# Substitutions in a minibinder against a tail assembly chaperone

The target is a tail assembly chaperone from the Brucella/Ochrobactrum group.

Target sequence: MFDLSEIKINLDAMECEIRHPATGEVLKGKDGPFVILLHGQDSEIYKKHARKLLNARMNAGKKKMRVEDIEREALDQLVSLTVGWRHLIWAGKPLEYTPDEARRLYSNGEYSWLREQVETFIADRSNFLPKSPES

Starting binder sequence: DKDKKFKEVFKQLMKEAMKMAKKIIKLAKKLEKSAKDGDDSAETRELAAELRKYARALQILMQMLEFLLEQ

Computed backbone of the complex, before any changes:
Amino acid sequence: MFDLSEIKINLDAMECEIRHPATGEVLKGKDGPFVILLHGQDSEIYKKHARKLLNARMNAGKKKMRVEDIEREALDQLVSLTVGWRHLIWAGKPLEYTPDEARRLYSNGEYSWLREQVETFIADRSNFLPKSPES
Amino acid sequence: DKDKKFKEVFKQLMKEAMKMAKKIIKLAKKLEKSAKDGDDSAETRELAAELRKYARALQILMQMLEFLLEQ
């Protein structure tokens, strides 16, 4: 039996478990799984960024849209939706979350597979629905 | 006056989205050919990176279109 009130979108950040790109297994740090804490497409952070972009476009008039500028906005959005992580080990050392470190991580093409997992998680609204009470 | 600006921006965003989609299709064709010749080539990696750049740009344009339509 379904109850609509139990299927509300969760507007809080959710844990995205990062997986090895070849094996699909969750990457484990010393004290637990490597997770990145992300807001989704229904969050106020997402909407605020979209509003900012639209306003900038409306103010730019007929100036050309450069793909590099739009890509920079995509990176900015991804960083703004990232609010933390746990158990990241990079170059043999635990790395504490900061927005600057998130930007460094997402802009590094050597880890494009990680950025893709984060982007896919954010785009899938089912990741921001309440978990089924079973299992 | 606001309705006129709304329509102008909408048309501009749609035109740019179509340009990005066309570029993505062209890059995907080049990537497919390059991957057949060698999966690890520098050219293949550069084409993949370029494709991701345009795909992300298209996503941003679609976000702006969605927000505009919710106004």

All structures and binding changes described here are computed predictions, not measurements.

## 1. Arg56 to Asn

Changing Arg56 to Asn in the binder's second helix weakens predicted binding relative to the starting design, the initial reference. The arginine forms a salt bridge with target Glu119 and lies against the like-charged Arg115. The mutant cannot be placed reliably on the target, so the cause remains uncertain, and the substitution is dropped.

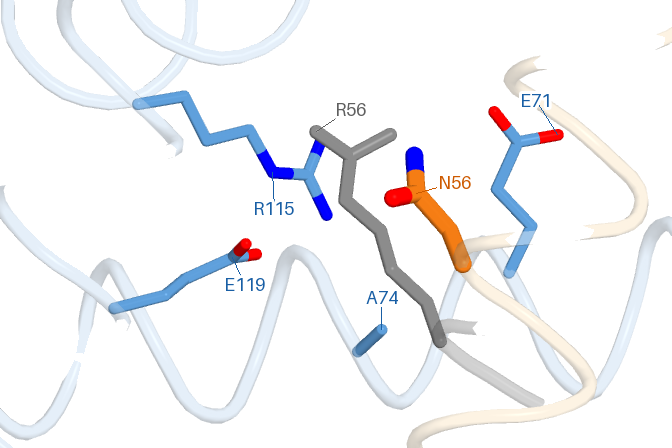
Binder Arg56 (gray) to Asn (orange), with target Glu71, Ala74, Arg115 and Glu119 in blue. Each close-up shows one of several predicted models, with close polar atoms joined by dashes; a bond that most other predictions lack is treated as absent in the text.

## 2. Phe67 to Asp

Phe67 to Asp, late in the second helix, is computed to be unfavorable. The ring rests against target Arg51 and Leu54, where a small carboxylate is probably a poor replacement for its nonpolar surface. No dependable model of the mutant complex emerges, and the reference stands.

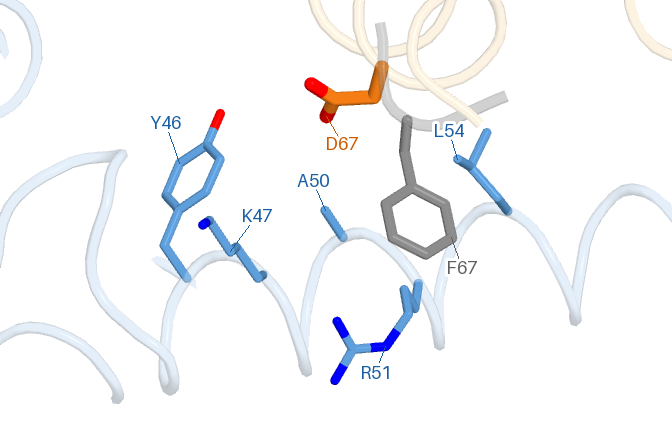
Binder Phe67 to Asp, with target Tyr46, Lys47, Ala50, Arg51 and Leu54.

## 3. Ala55 to Lys

With Ala55 to Lys in the second helix, predicted binding is stronger. Neither side chain makes a steady contact with the target, but binder Arg52 now meets target Glu116, so the benefit may be indirect. This mutant becomes the reference.

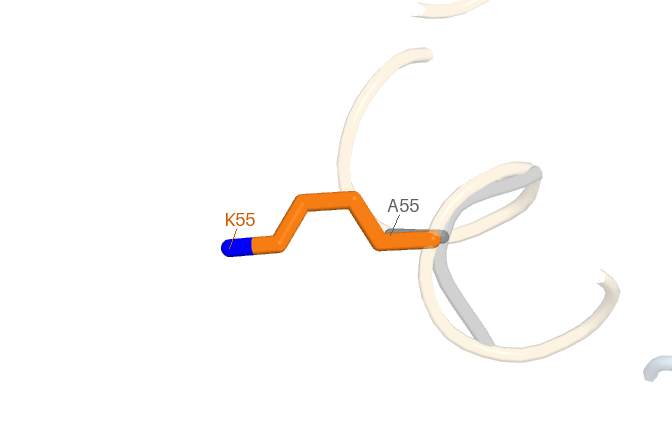
Binder Ala55 to Lys, with no target residue near enough to draw.

## 4. Leu61 to Tyr

Leu61 to Tyr, also in the second helix, gives weaker predicted binding. Leucine contacts target Met65 and Ile70, whereas tyrosine retains only Ile70. Binder Leu13 and Glu16 also lose target Met65, and binder Lys5 loses its hydrogen bond to the target's Met58 backbone, although Glu16 gains a salt bridge with target Arg57. The larger ring may disturb the fit of the first helix, and Leu61 stays.

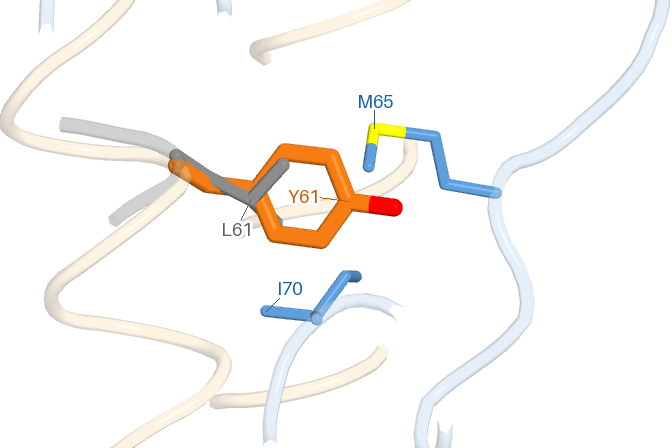
Binder Leu61 to Tyr, with target Met65 and Ile70.

## 5. Glu16 to Asn

In the first helix, Glu16 to Asn is computed to be favorable. Both side chains lie against target Met65, while binder Leu13 loses contact with target Arg57, and binder Phe67 with target Ala50. A neutral amide may suit the methionine better than a charge does, but the contacts offer no clear explanation. Asn16 joins the reference.

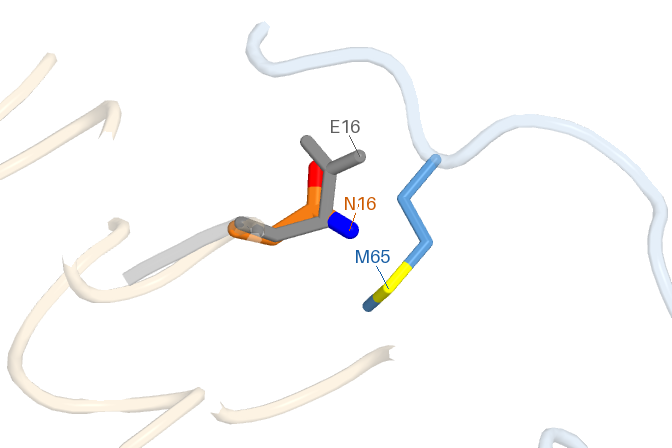
Binder Glu16 to Asn, with target Met65.

## 6. Ile60 to His

Ile60 to His in the second helix strengthens predicted binding. Isoleucine sits among target Leu53, Ile70 and Ala74. Histidine gives up Leu53, keeps the others and hydrogen-bonds to target Glu73, suggesting that this site suits a ring able both to pack and to donate a hydrogen bond.

Elsewhere, binder Met64 gains target Ala50 and Leu54, binder Gln12 trades a hydrogen bond to target Arg57 for contact with target Met65, and binder Arg52 loses its pairing with target Glu116. His60 is carried forward.

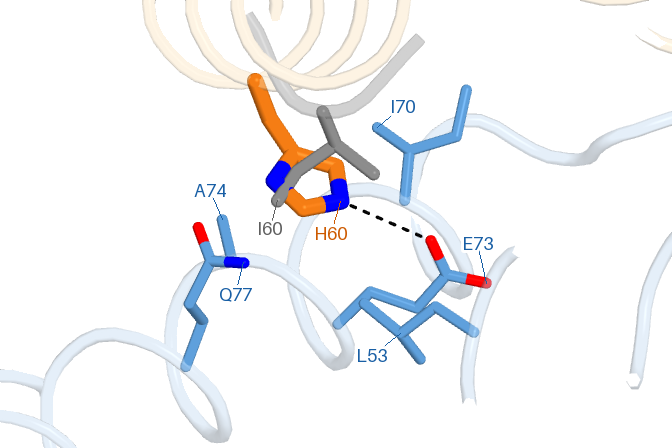
Binder Ile60 to His, with target Leu53, Ile70, Glu73, Ala74 and Gln77.

## 7. Gln12 to Met

Gln12 to Met in the first helix leaves predicted binding about the same. Glutamine hydrogen-bonds to the backbone of target Gly61 and touches Met65, while methionine lies along target Arg57, Lys63 and Met65. Broader packing plausibly offsets the lost bond. The reference keeps Gln12.

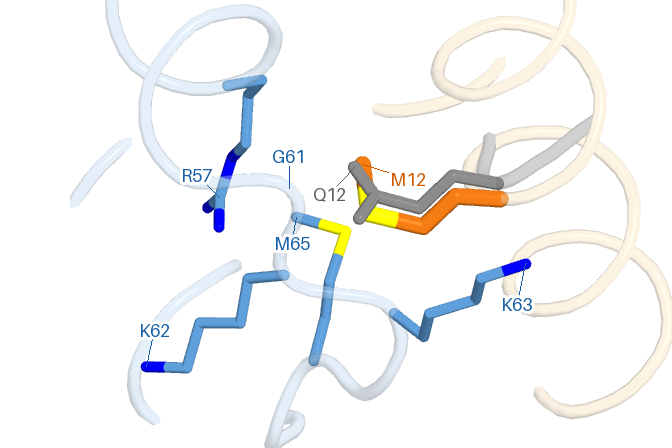
Binder Gln12 to Met, with target Arg57, Gly61, Lys62, Lys63 and Met65.

## 8. Glu8 to Ile and Leu13 to Ser

Together, Glu8 to Ile and Leu13 to Ser in the first helix are computed to be unfavorable. Position 8 has no steady partner in either form. Leu13 grazes target Leu54, Arg57 and Met65, whereas serine hydrogen-bonds to Arg57. Binder Gln12 and Asn16 lose target Met65, and binder Met64 loses target Ala50. Looser packing may outweigh the new bond, but neither substitution can be singled out, and both are dropped.

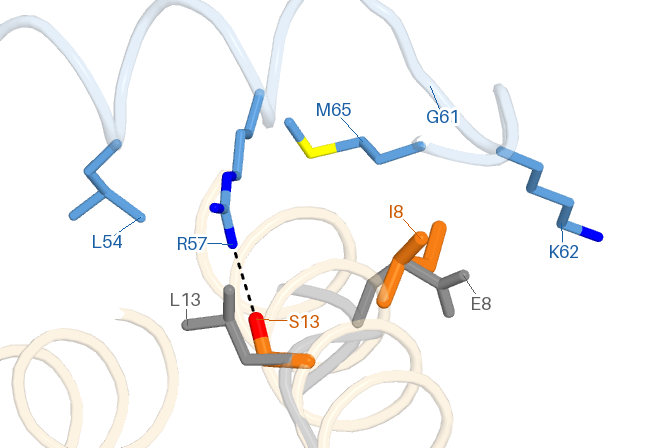
Binder Glu8 to Ile and Leu13 to Ser, with target Leu54, Arg57, Gly61, Lys62 and Met65.

## 9. Arg52 to Ala

After Arg52 to Ala in the second helix, predicted binding is essentially unchanged. The arginine only brushes target Ser112 and Glu116, so little seems to be lost when alanine reaches neither. The reference stands.

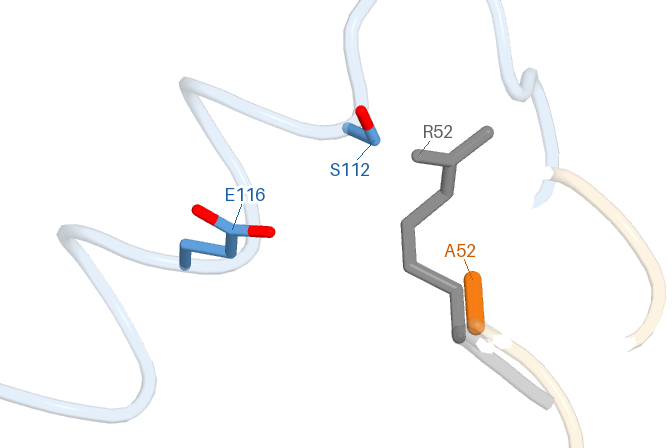
Binder Arg52 to Ala, with target Ser112 and Glu116.

## 10. Arg56 to Ala

Arg56 to Ala is computed to be about neutral. Alanine forfeits the salt bridge with target Glu119 and only skims target Ala74 and Arg115. Relief of repulsion from Arg115 may balance the loss, and the salt bridge alone seems unlikely to explain the earlier asparagine result. Alanine is not adopted.

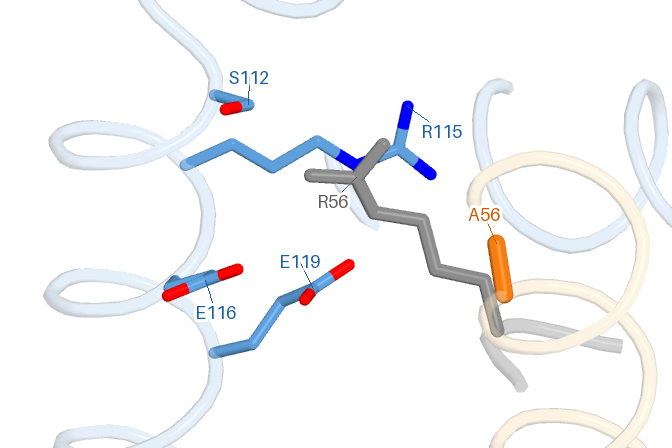
Binder Arg56 to Ala, with target Ser112, Arg115, Glu116 and Glu119.

## 11. Gln63 to Asn

Shortening Gln63 to Asn in the second helix makes no appreciable difference to predicted binding. In this reference, glutamine has only glancing contact with target Gln41, Tyr46, Gln77 and Ala123, and asparagine is similarly loose against Gln41 and Tyr46. Neither amide appears to contribute much, and the reference is unchanged.

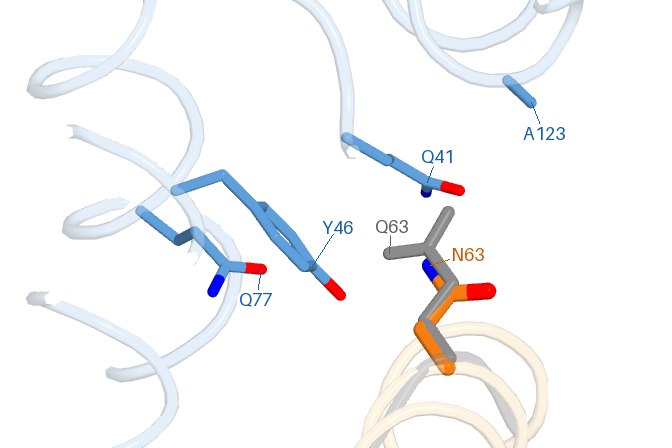
Binder Gln63 to Asn, with target Gln41, Tyr46, Gln77 and Ala123.

## 12. Phe67 to Leu

With Phe67 to Leu, predicted binding is weaker. The ring spans target Tyr46, Lys47, Ala50, Arg51 and Leu54 along a helix, but leucine reaches only Ala50 and Leu54. The salt bridge from binder Glu70 to target Arg125 also disappears. Nonpolar character alone seems insufficient without the ring's breadth, and Phe67 is retained.

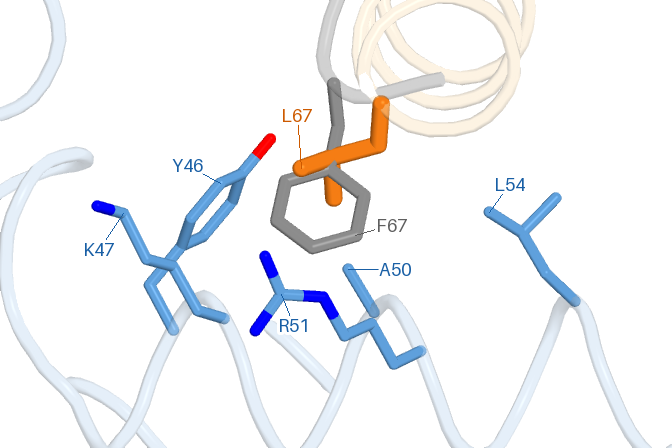
Binder Phe67 to Leu, with target Tyr46, Lys47, Ala50, Arg51 and Leu54.

## 13. Glu70 to Val

Glu70 to Val, near the binder's C terminus, has little effect on predicted binding. Valine gives up the salt bridge with target Arg125 and finds no steady partner. Such an ion pair may be worth little because water competes for both charges. Glu70 stays.

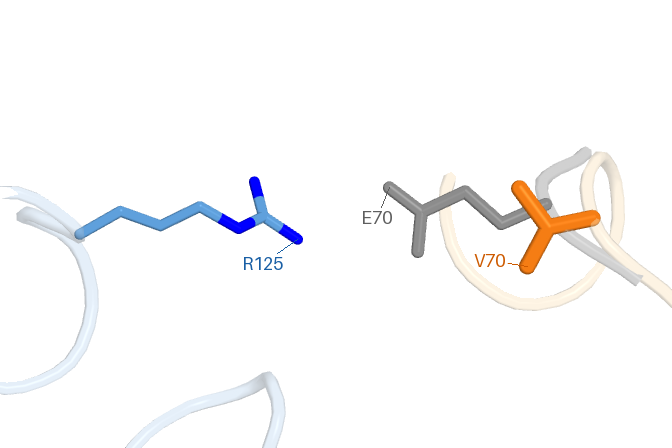
Binder Glu70 to Val, with target Arg125.

## 14. Arg52 to Asn

The Arg52 to Asn mutant is predicted to bind about as well as the reference. The light contacts with target Ser112 and Glu116 vanish, as they do with alanine, again suggesting that they matter little here. The substitution is not kept.

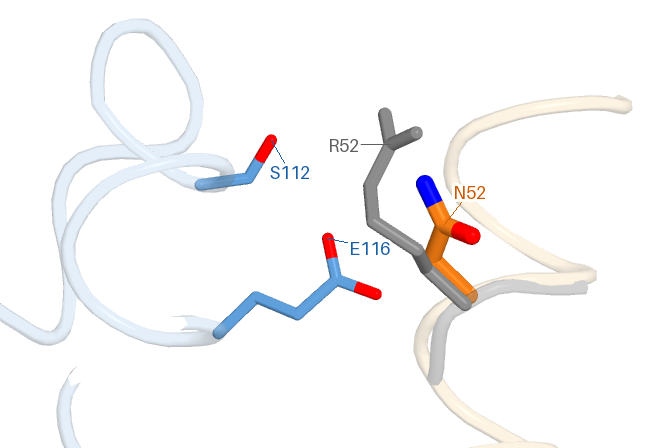
Binder Arg52 to Asn, with target Ser112 and Glu116.

## 15. Arg56 to Asn and Gln63 to Met

Combining Arg56 to Asn with Gln63 to Met in the second helix is computed to be favorable. Met63 settles against target Gln41 and Tyr46, which glutamine only grazes, and its backbone hydrogen-bonds to Tyr46. Asn56 sheds both the salt bridge with target Glu119 and the repulsion from Arg115, while binder Lys55 gains a salt bridge with target Glu116.

Better packing at position 63 is a plausible cause, since Asn56 alone weakens predicted binding in the starting design. However, that background differs and Met63 is not tested alone, so the credit belongs to the pair. Both enter the reference.

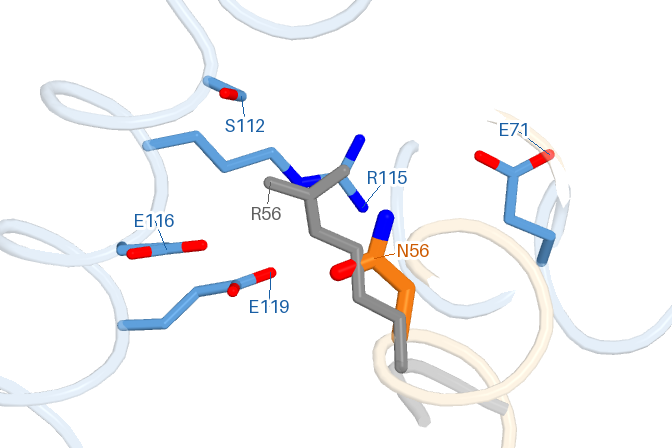
Binder Arg56 to Asn, with target Glu71, Ser112, Arg115, Glu116 and Glu119.

## 16. His60 to Glu and Leu68 to Tyr

With His60 to Glu and Leu68 to Tyr in the second helix, predicted binding is much weaker. Glu60 still touches target Ile70 and Ala74, but replaces the hydrogen bond to target Glu73 with a close approach of negative charges. Tyr68 hardly reaches target Leu54, against which leucine fits closely.

Binder Lys55 also loses its salt bridge, and the hydrogen bond from binder Gln12 shifts from the target's Lys63 backbone to its Arg57. Repulsion and poorer packing may both contribute, though their shares cannot be separated. Neither substitution is kept.

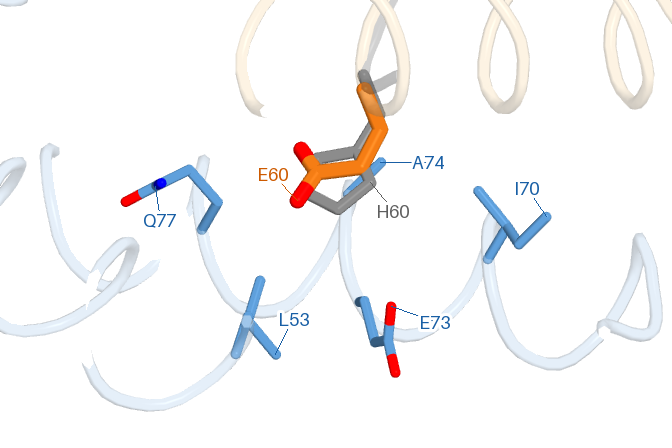
Binder His60 to Glu, with target Leu53, Ile70, Glu73, Ala74 and Gln77.

## What the target wants from a binder

The best design carries Glu16 to Asn, Ala55 to Lys, Arg56 to Asn, Ile60 to His and Gln63 to Met. Its predicted binding is much stronger than that of the starting design, and its interface is modelled with confidence.

Final binder sequence: DKDKKFKEVFKQLMKNAMKMAKKIIKLAKKLEKSAKDGDDSAETRELAAELRKYKNALQHLMMMLEFLLEQ

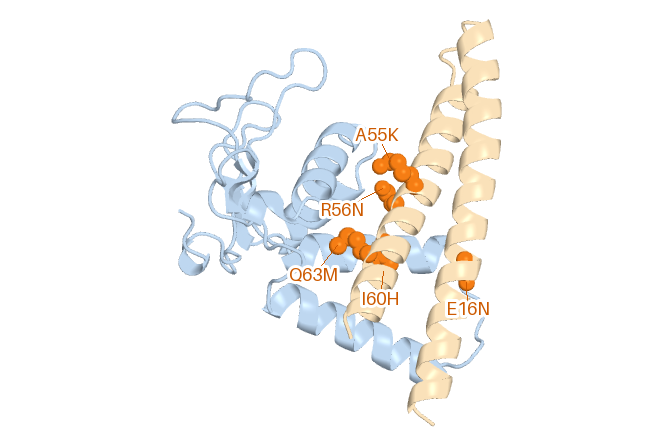
The whole final complex, with the target in pale blue, the binder in pale orange and the substituted side chains as orange spheres.

The predictions favor a largely nonpolar face on the binder's second helix: a broad aromatic ring at 67 along the target's Tyr46 to Arg51 stretch, leucine at 61 against target Ile70, and Met64 and Leu68 against target Leu54. At 60 they favor a side chain such as histidine that packs while hydrogen-bonding to target Glu73. Methionine at 63 is favored together with asparagine at 56, as is lysine at 55. In the first helix, uncharged residues at 12, 13 and 16 cover target Met65.

The arginine at binder position 52 and the salt bridge from 70 appear dispensable. The predictions argue against aspartate or leucine at 67, tyrosine at 61, changes that loosen the packing around target Met65, and especially an acid at 60 combined with tyrosine at 68.